Editing an antibody against a bacterial response regulatory domain

The target is a response regulatory domain-containing protein from Pseudomonadaceae.

Target sequence: MSQNNFLSEEELEALREITETPVRRPVILLVDDDEDVLAEMRELIETAEIDCLTASSAAEALRRITRDESSIDLLVTDLNMEGEGSGLDLVRELNLIGTFLPIIVLSGQAATRDVIEAMRLNVLDFMLKPVEPAYFLRVLSRSL

Starting antibody Fv, numbered sequentially along each chain: VH: QVQLVESGPGRVKPSQTLSLTCTVSGDSVSNKDPDWNWIRQPAGKELEWIGRIDYREKTNYNPSLKSRVTISVDRSKNEFSLTLNSVTAADTAVYFCGRDQGSNFFDYWGQGTLVTVSS VL: AIQMTQSPSTLSASVGDRVTITCRASQDVFISVAWYQQKPGKAPKLLIYDASNLQSGVPTRFSGSGSGTEFTLTISSLQPDDFASYYCQQALGPPTFGRGTKVEIK

Structure prediction before any mutation:
Amino acid sequence: MSQNNFLSEEELEALREITETPVRRPVILLVDDDEDVLAEMRELIETAEIDCLTASSAAEALRRITRDESSIDLLVTDLNMEGEGSGLDLVRELNLIGTFLPIIVLSGQAATRDVIEAMRLNVLDFMLKPVEPAYFLRVLSRSL
Amino acid sequence: QVQLVESGPGRVKPSQTLSLTCTVSGDSVSNKDPDWNWIRQPAGKELEWIGRIDYREKTNYNPSLKSRVTISVDRSKNEFSLTLNSVTAADTAVYFCGRDQGSNFFDYWGQGTLVTVSS
Amino acid sequence: AIQMTQSPSTLSASVGDRVTITCRASQDVFISVAWYQQKPGKAPKLLIYDASNLQSGVPTRFSGSGSGTEFTLTISSLQPDDFASYYCQQALGPPTFGRGTKVEIK
């Protein structure tokens, strides 16, 4: 009965999402040691009306999170940064200090060990690079 | 290529308000990654971070100064400013503006401006 | 606030000497430490970031090391241009600086 008034179930859900949209733009911290990748992915993220901050190392990311914890909504970090497993090191440090920041991990390599370790650290999602743009943006949207 | 230039009065009377402006060239106060900082140094003493502002106009202040400090930005002039209320002789220092790229490391500094608090 | 205890406060050295300056953080700051050089009447200049990374344009005779709570700045062979004050700074929390080390000619 209720699903067939004048709007479909999907249309009702869409309206609910629109009316619940936050006043401020979401903020993502994007972490990768390759500046060209940072620039390219920042451009993609910002097409979705998401503010994108960048960090080029785990240490830089940790500092930015520590000073801006309540102002960052999502962390997106590459696993394969300078030093072995440096993206995983960042996630480990964040867990040790007890942050509640949601984390998405990206990897250019499909290493089973990295996937298992990321799952143990309670990351929100794990994605392989290169990411398909539309799919990536959908993952970001549902994670914010 | 990035330059920061402090400006403002060199002398302020006790209990009054110190106001300084930093003019930015070679970069933009509207860019998302940089933070725009004020740092001071009393004669022969250690550097003290005052606070910063980012593109969202989000501010962070040194806890020891927080009750007296306001930092603001003027995007049309590509400037950011410091206001410090109720100054005393202890606020006499060289005031620097500084940029960091989200790192809390200051890679560009202005030349500094001396502010003397005296009657 | 994270305190940075820097030593020595003054150091007398000759050109060619190896100079070492130390800094101790009151709590673990990982590698989030920078070193600055300051000459009289001038702004500080960033030398080292993330404990050991040399800033672009800084001579290779400058090096940094440390992690956690103990950090050092080393000048391998002191040059006339290196007589200045040096400051460490932690960057993990609200930025705080050491009291400085003045390197003077012997």

All structures and binding outcomes here are computed predictions, not measurements.

Problem. Consider glutamine in place of H:Asp33, in CDR-H1. (H: and L: mark the antibody's heavy and light chains; unprefixed residues are the target's.) The aspartate forms salt bridges with Arg42 and Arg64 and hydrogen bonds to Thr54. Is the edit worth making?

Solution. Probably, yes: a large gain in binding is predicted. Glutamine gives up the salt bridges but still hydrogen bonds to the side chain and backbone of Thr54. A neutral amide may suit this strand better than a charge that is costly to strip of water. This design becomes the template, the best so far, on which the next edit is made and judged.

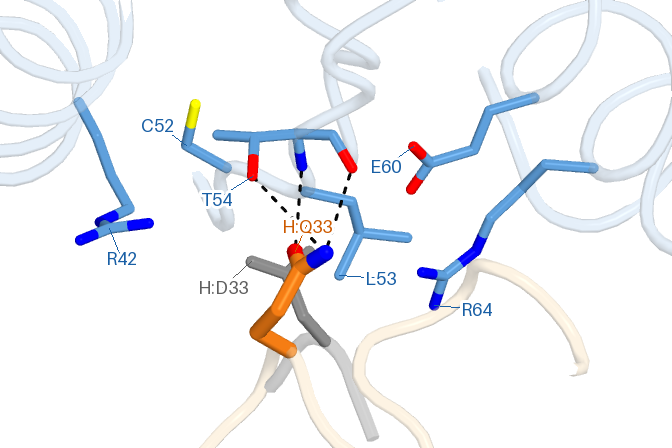
Glutamine in place of H:Asp33 near Arg42, Thr54 and Arg64, with the old side chain gray, the new one orange and target residues blue. Each close-up shows one of several predicted models, with close polar atoms joined by dashes; only those that persist from model to model count as bonds in the text.

Problem. H:Arg52, in CDR-H2, lies against Arg67 despite their like charges. With glutamine in its place, how does the design bind compared with the template?

Solution. It is predicted to bind about as well. Glutamine only grazes Arg67, so relief from repulsion may be offset by lost packing. The template stays.

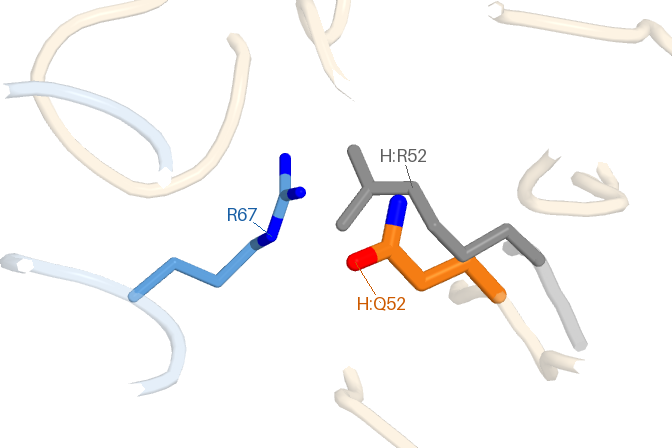
Glutamine in place of H:Arg52, beside Arg67.

Problem. H:Asp100, in CDR-H3, pairs with Arg67 in the starting design but has no steady target contact in the template. Does glutamate in its place gain or lose affinity?

Solution. It gains predicted affinity. Glutamate forms a salt bridge with Arg67, probably because its extra methylene brings the charge within reach of that helix. The edit joins the template.

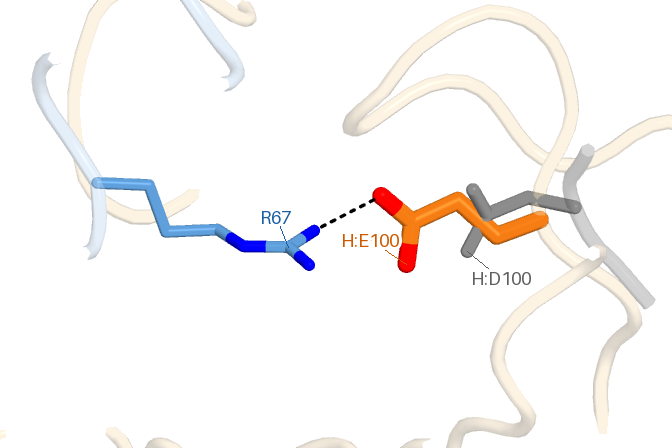
Glutamate in place of H:Asp100, beside Arg67.

Problem. L:Ala91, in CDR-L3, just brushes Arg63. With glycine in its place, is binding increased, decreased or unchanged?

Solution. Essentially unchanged, by prediction. Glycine is just as marginal a contact for Arg63, which suggests that the methyl group contributes little. Alanine stays.

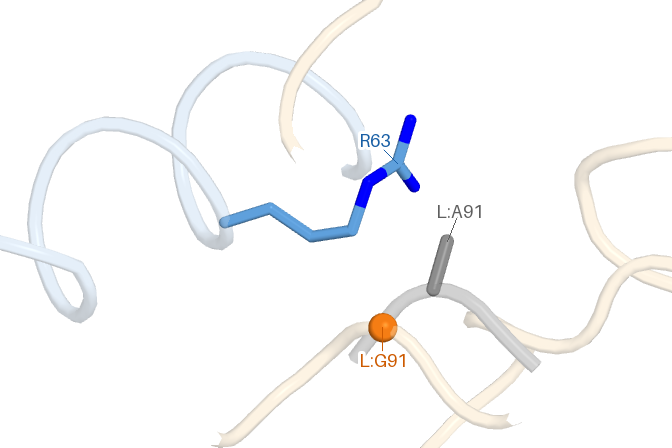
Glycine in place of L:Ala91, near Arg63.

Problem. Is histidine in place of H:Arg52, the residue resting against Arg67, a neutral edit for binding?

Solution. No, it is predicted to be strongly detrimental. Histidine still packs against Arg67, so the contacts do not explain the loss. Perhaps a short, rigid ring fits less well than flexible arginine or glutamine. The template is unchanged.

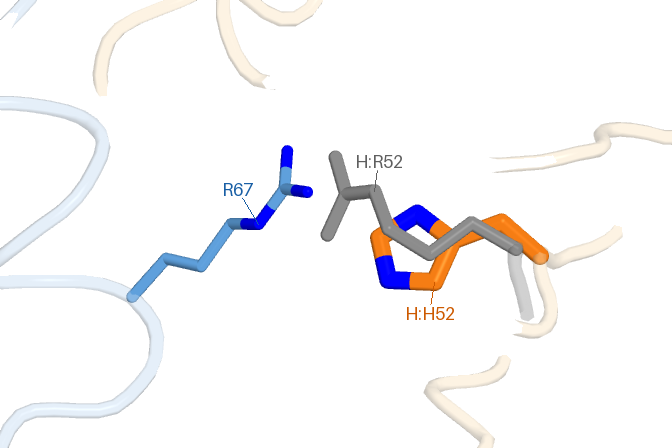
Histidine in place of H:Arg52, beside Arg67.

Problem. Take tyrosine in place of H:Asn60, in CDR-H2, together with lysine in place of L:Phe30, in CDR-L1. The asparagine hardly reaches Arg67, and the phenylalanine rests on Ala59. Is the pair worth making?

Solution. Probably, yes: binding is predicted to improve. The tyrosine packs against Asp68, in a loop, and hydrogen bonds to it, while the lysine forms a salt bridge with Glu93. H:Glu100 now pairs with Arg64 as well. Both new side chains suit acidic partners, but neither is tested alone, so neither can take the credit. Both enter the template.

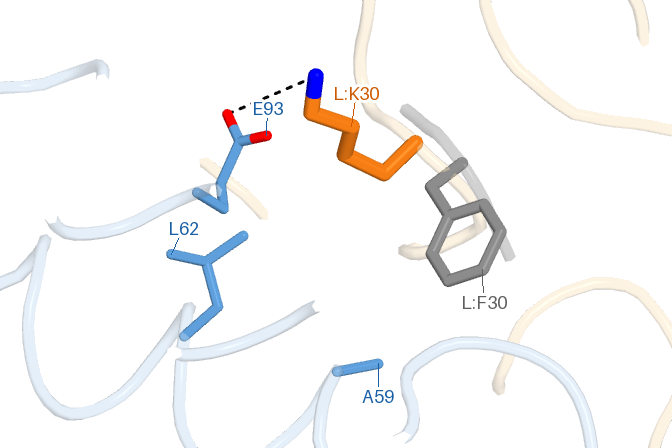
Lysine in place of L:Phe30, with Ala59, Leu62 and Glu93.

Problem. With arginine in place of L:Ala91, which makes only glancing contact with Arg63, how does the design bind compared with the template?

Solution. It is predicted to bind much more weakly. The arginine presses on Arg63 and brings positive charge close to Arg67, and H:Lys58 loses its salt bridge to Asp68. Since alanine and glycine are both tolerated, bulk, repulsion or both are the likely cause. The edit is dropped.

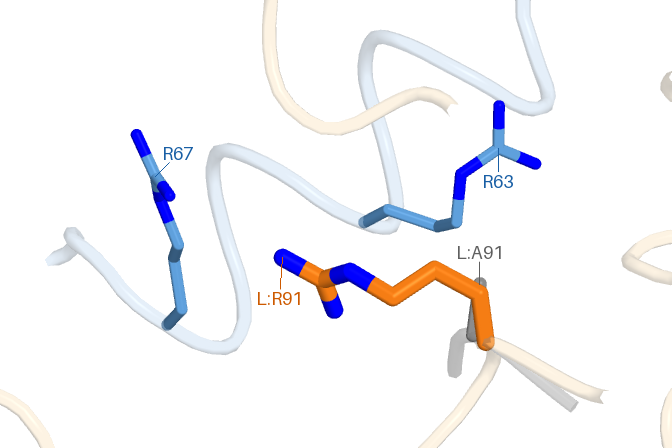
Arginine in place of L:Ala91, with Arg63 and Arg67.

Problem. H:Arg52 still holds its positive charge against Arg67. Does aspartate in its place gain or lose affinity?

Solution. It loses a great deal of predicted affinity. Aspartate does form a salt bridge with Arg67, but H:Glu100 loses its bridge to Arg64. Another acid may crowd those already serving Arg67. With glutamine tolerated and histidine not, length and flexibility seem to matter more here than charge. Arginine stays.

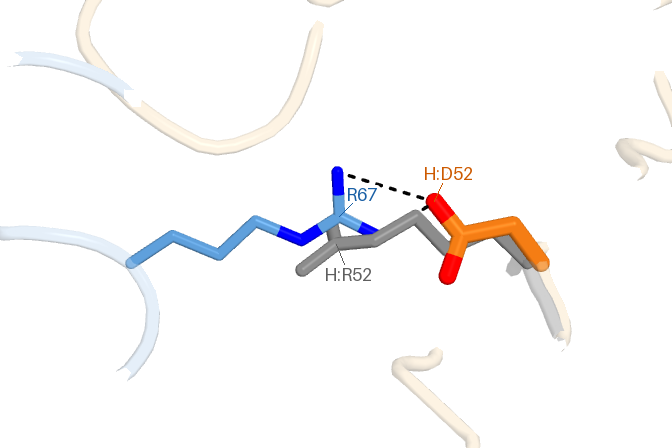
Aspartate in place of H:Arg52, beside Arg67.

Problem. Take leucine in place of H:Tyr55, in CDR-H2, and tryptophan in place of H:Ser103, in CDR-H3. The tyrosine packs against Asp51 and hydrogen bonds to it. The serine touches Arg64 and hydrogen bonds to Arg67 and, through its backbone, to Arg63. Is binding increased, decreased or unchanged?

Solution. Greatly decreased, by prediction. Leucine has no hydroxyl to offer Asp51 and scarcely meets it. Tryptophan keeps the backbone bond and lies against Glu60, but loses the contacts with Arg64 and Arg67. Either edit could be responsible, and neither is kept.

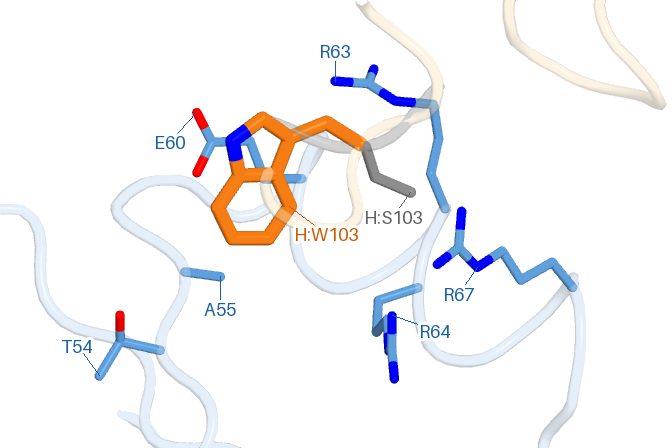
Tryptophan in place of H:Ser103, with Glu60, Arg63, Arg64 and Arg67.

Problem. L:Asp50, in CDR-L2, forms a salt bridge with Arg63. Is tyrosine in its place a neutral edit?

Solution. No, it is predicted to be very harmful. The modelled complex is too uncertain for new contacts to be read, though removing Arg63's charge partner is a plausible cause. The template stands.

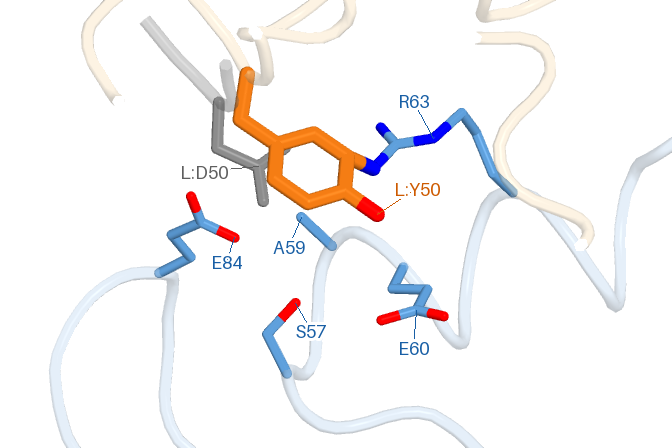
Tyrosine in place of L:Asp50, with Ala59, Glu60 and Arg63.

Problem. What about phenylalanine in place of L:Asp50, the partner of Arg63? Is it worth making?

Solution. Probably not: binding is predicted to fall sharply. The ring lies against Ala59, Glu60 and Arg63, but the salt bridge is gone, and the heavy chain's hold on Asp68 loosens. Both aromatic results suggest that packing cannot replace a small acid here. Aspartate stays.

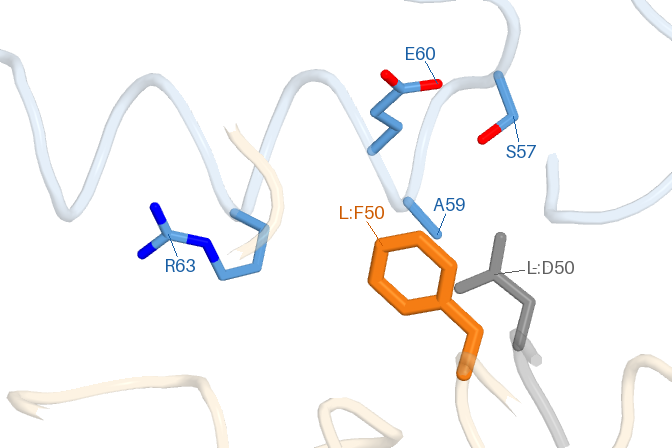
Phenylalanine in place of L:Asp50, with Ala59, Glu60 and Arg63.

Problem. L:Ser32, in CDR-L1, sits against Arg63 and hydrogen bonds to it. With glycine in its place, how does the design bind compared with the template?

Solution. Its predicted binding is far weaker. Glycine loses the hydrogen bond and nearly all contact with Arg63. The hydroxyl probably helps position that arginine, and glycine may also loosen the loop. Serine stays.

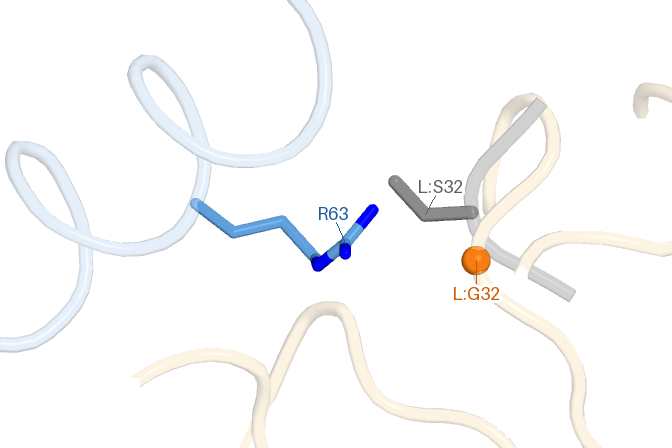
Glycine in place of L:Ser32, beside Arg63.

Problem. H:Asp35, in CDR-H1, forms a salt bridge with Arg67, and H:Glu100 pairs with both Arg64 and Arg67. With asparagine in place of H:Asp35 and leucine in place of H:Glu100, is affinity gained or lost?

Solution. Predicted affinity drops steeply, and no reliable binding arrangement emerges. Removing both acids probably leaves the target's arginines short of partners, although the share of each edit is unknown. Neither is carried forward.

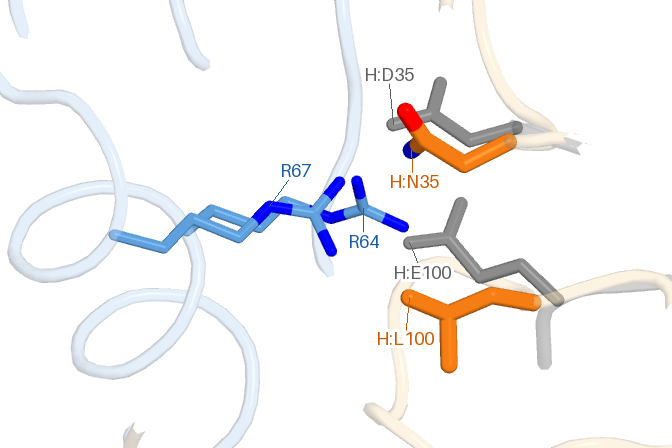
Asparagine in place of H:Asp35 and leucine in place of H:Glu100, laid onto the template's pose, with Arg64 and Arg67.

Problem. H:Ser103 contacts Arg63, Arg64 and Arg67. With tyrosine in its place, is binding increased, decreased or unchanged?

Solution. About unchanged, by prediction. Tyrosine keeps the backbone bond to Arg63, reaches the backbone of Thr54 with a hydrogen bond, and packs against Ala55, Glu60, Arg64 and Arg67. The serine's hydrogen bond to Arg67 and the bridge from H:Glu100 to Arg64 are lost, so gains and losses may cancel. A ring can fit here, which cautions against blaming tryptophan's bulk alone for the earlier pair's result. The template keeps serine.

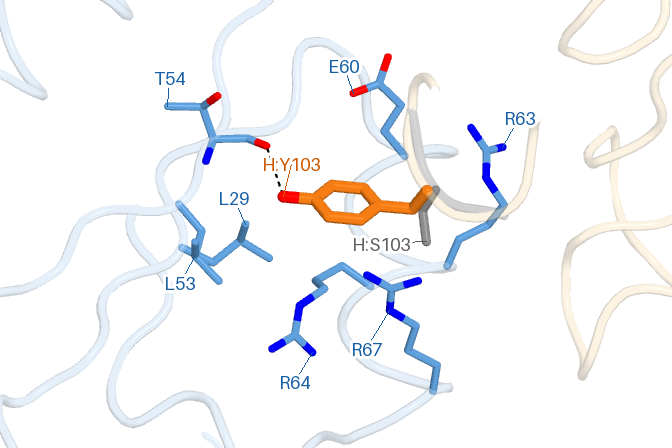
Tyrosine in place of H:Ser103, with Thr54, Glu60, Arg63, Arg64 and Arg67.

Problem. H:Gln33 packs against Leu53 and hydrogen bonds to Thr54. Is tyrosine in its place a neutral edit?

Solution. No, a large loss of binding is predicted. Tyrosine packs against Arg42, Cys52 and Leu53 and hydrogen bonds to Glu46 and the backbone of Cys52. However, it abandons Thr54, and H:Lys32 loses its salt bridge with Glu46. Of the side chains tried, only glutamine bonds to Thr54 without bringing a charge, which may explain its advantage. It stays.

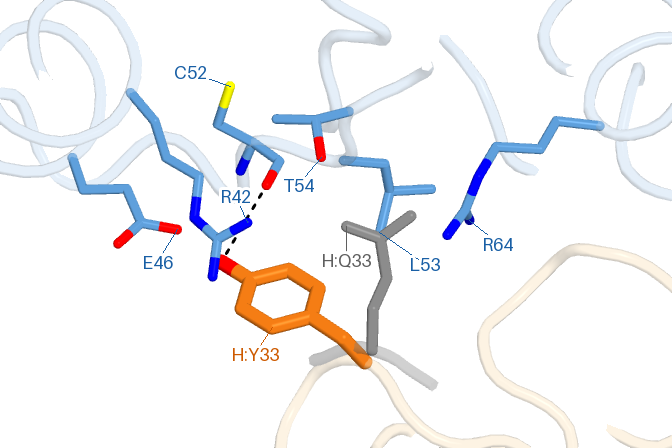
Tyrosine in place of H:Gln33, with Arg42, Glu46, Cys52, Leu53 and Thr54.

The best design overall is the template carrying H:Gln33, H:Tyr60, H:Glu100 and L:Lys30. It is predicted to bind far better than the starting antibody, with a confidently modelled interface.

Final sequence: VH: QVQLVESGPGRVKPSQTLSLTCTVSGDSVSNKQPDWNWIRQPAGKELEWIGRIDYREKTYYNPSLKSRVTISVDRSKNEFSLTLNSVTAADTAVYFCGREQGSNFFDYWGQGTLVTVSS VL: AIQMTQSPSTLSASVGDRVTITCRASQDVKISVAWYQQKPGKAPKLLIYDASNLQSGVPTRFSGSGSGTEFTLTISSLQPDDFASYYCQQALGPPTFGRGTKVEIK

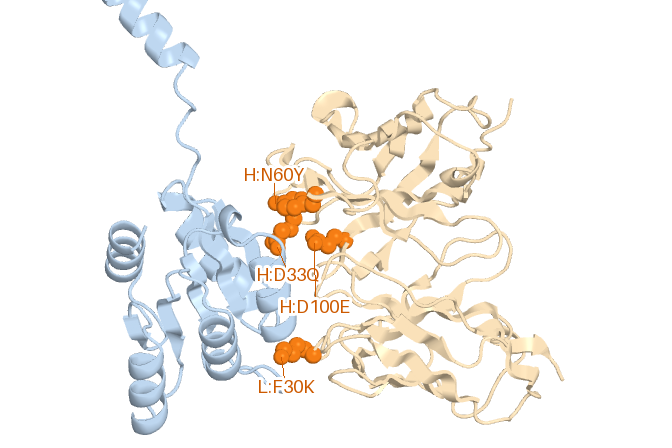
The final complex, with the target pale blue, the antibody pale orange and side chains that differ from the start as orange spheres.

What does this target want from a binder? The predictions favor acidic and polar partners for the helix bearing Arg63, Arg64 and Arg67. L:Asp50 and the hydroxyl of L:Ser32 serve Arg63, H:Asp35 serves Arg67, and the longer acid H:Glu100 reaches both Arg64 and Arg67. At the Thr54 strand, they favor the neutral amide of H:Gln33. Around this core, the favored design meets target acids with tyrosines and lysines: H:Tyr55 at Asp51, H:Lys32 at Glu46, H:Lys58 and H:Tyr60 at Asp68, and L:Lys30 at Glu93. None of these outer contacts is tested alone.

The predictions also favor a small residue at L:91 and a long, flexible one at H:52, while H:103 accepts serine or tyrosine. They weigh against aromatic rings at L:50 or H:33, glycine at L:32, arginine at L:91, histidine or aspartate at H:52, and removing the acids at H:35 and H:100 together. An added salt bridge or more packing is not enough by itself, so check what an edit costs the contacts around it.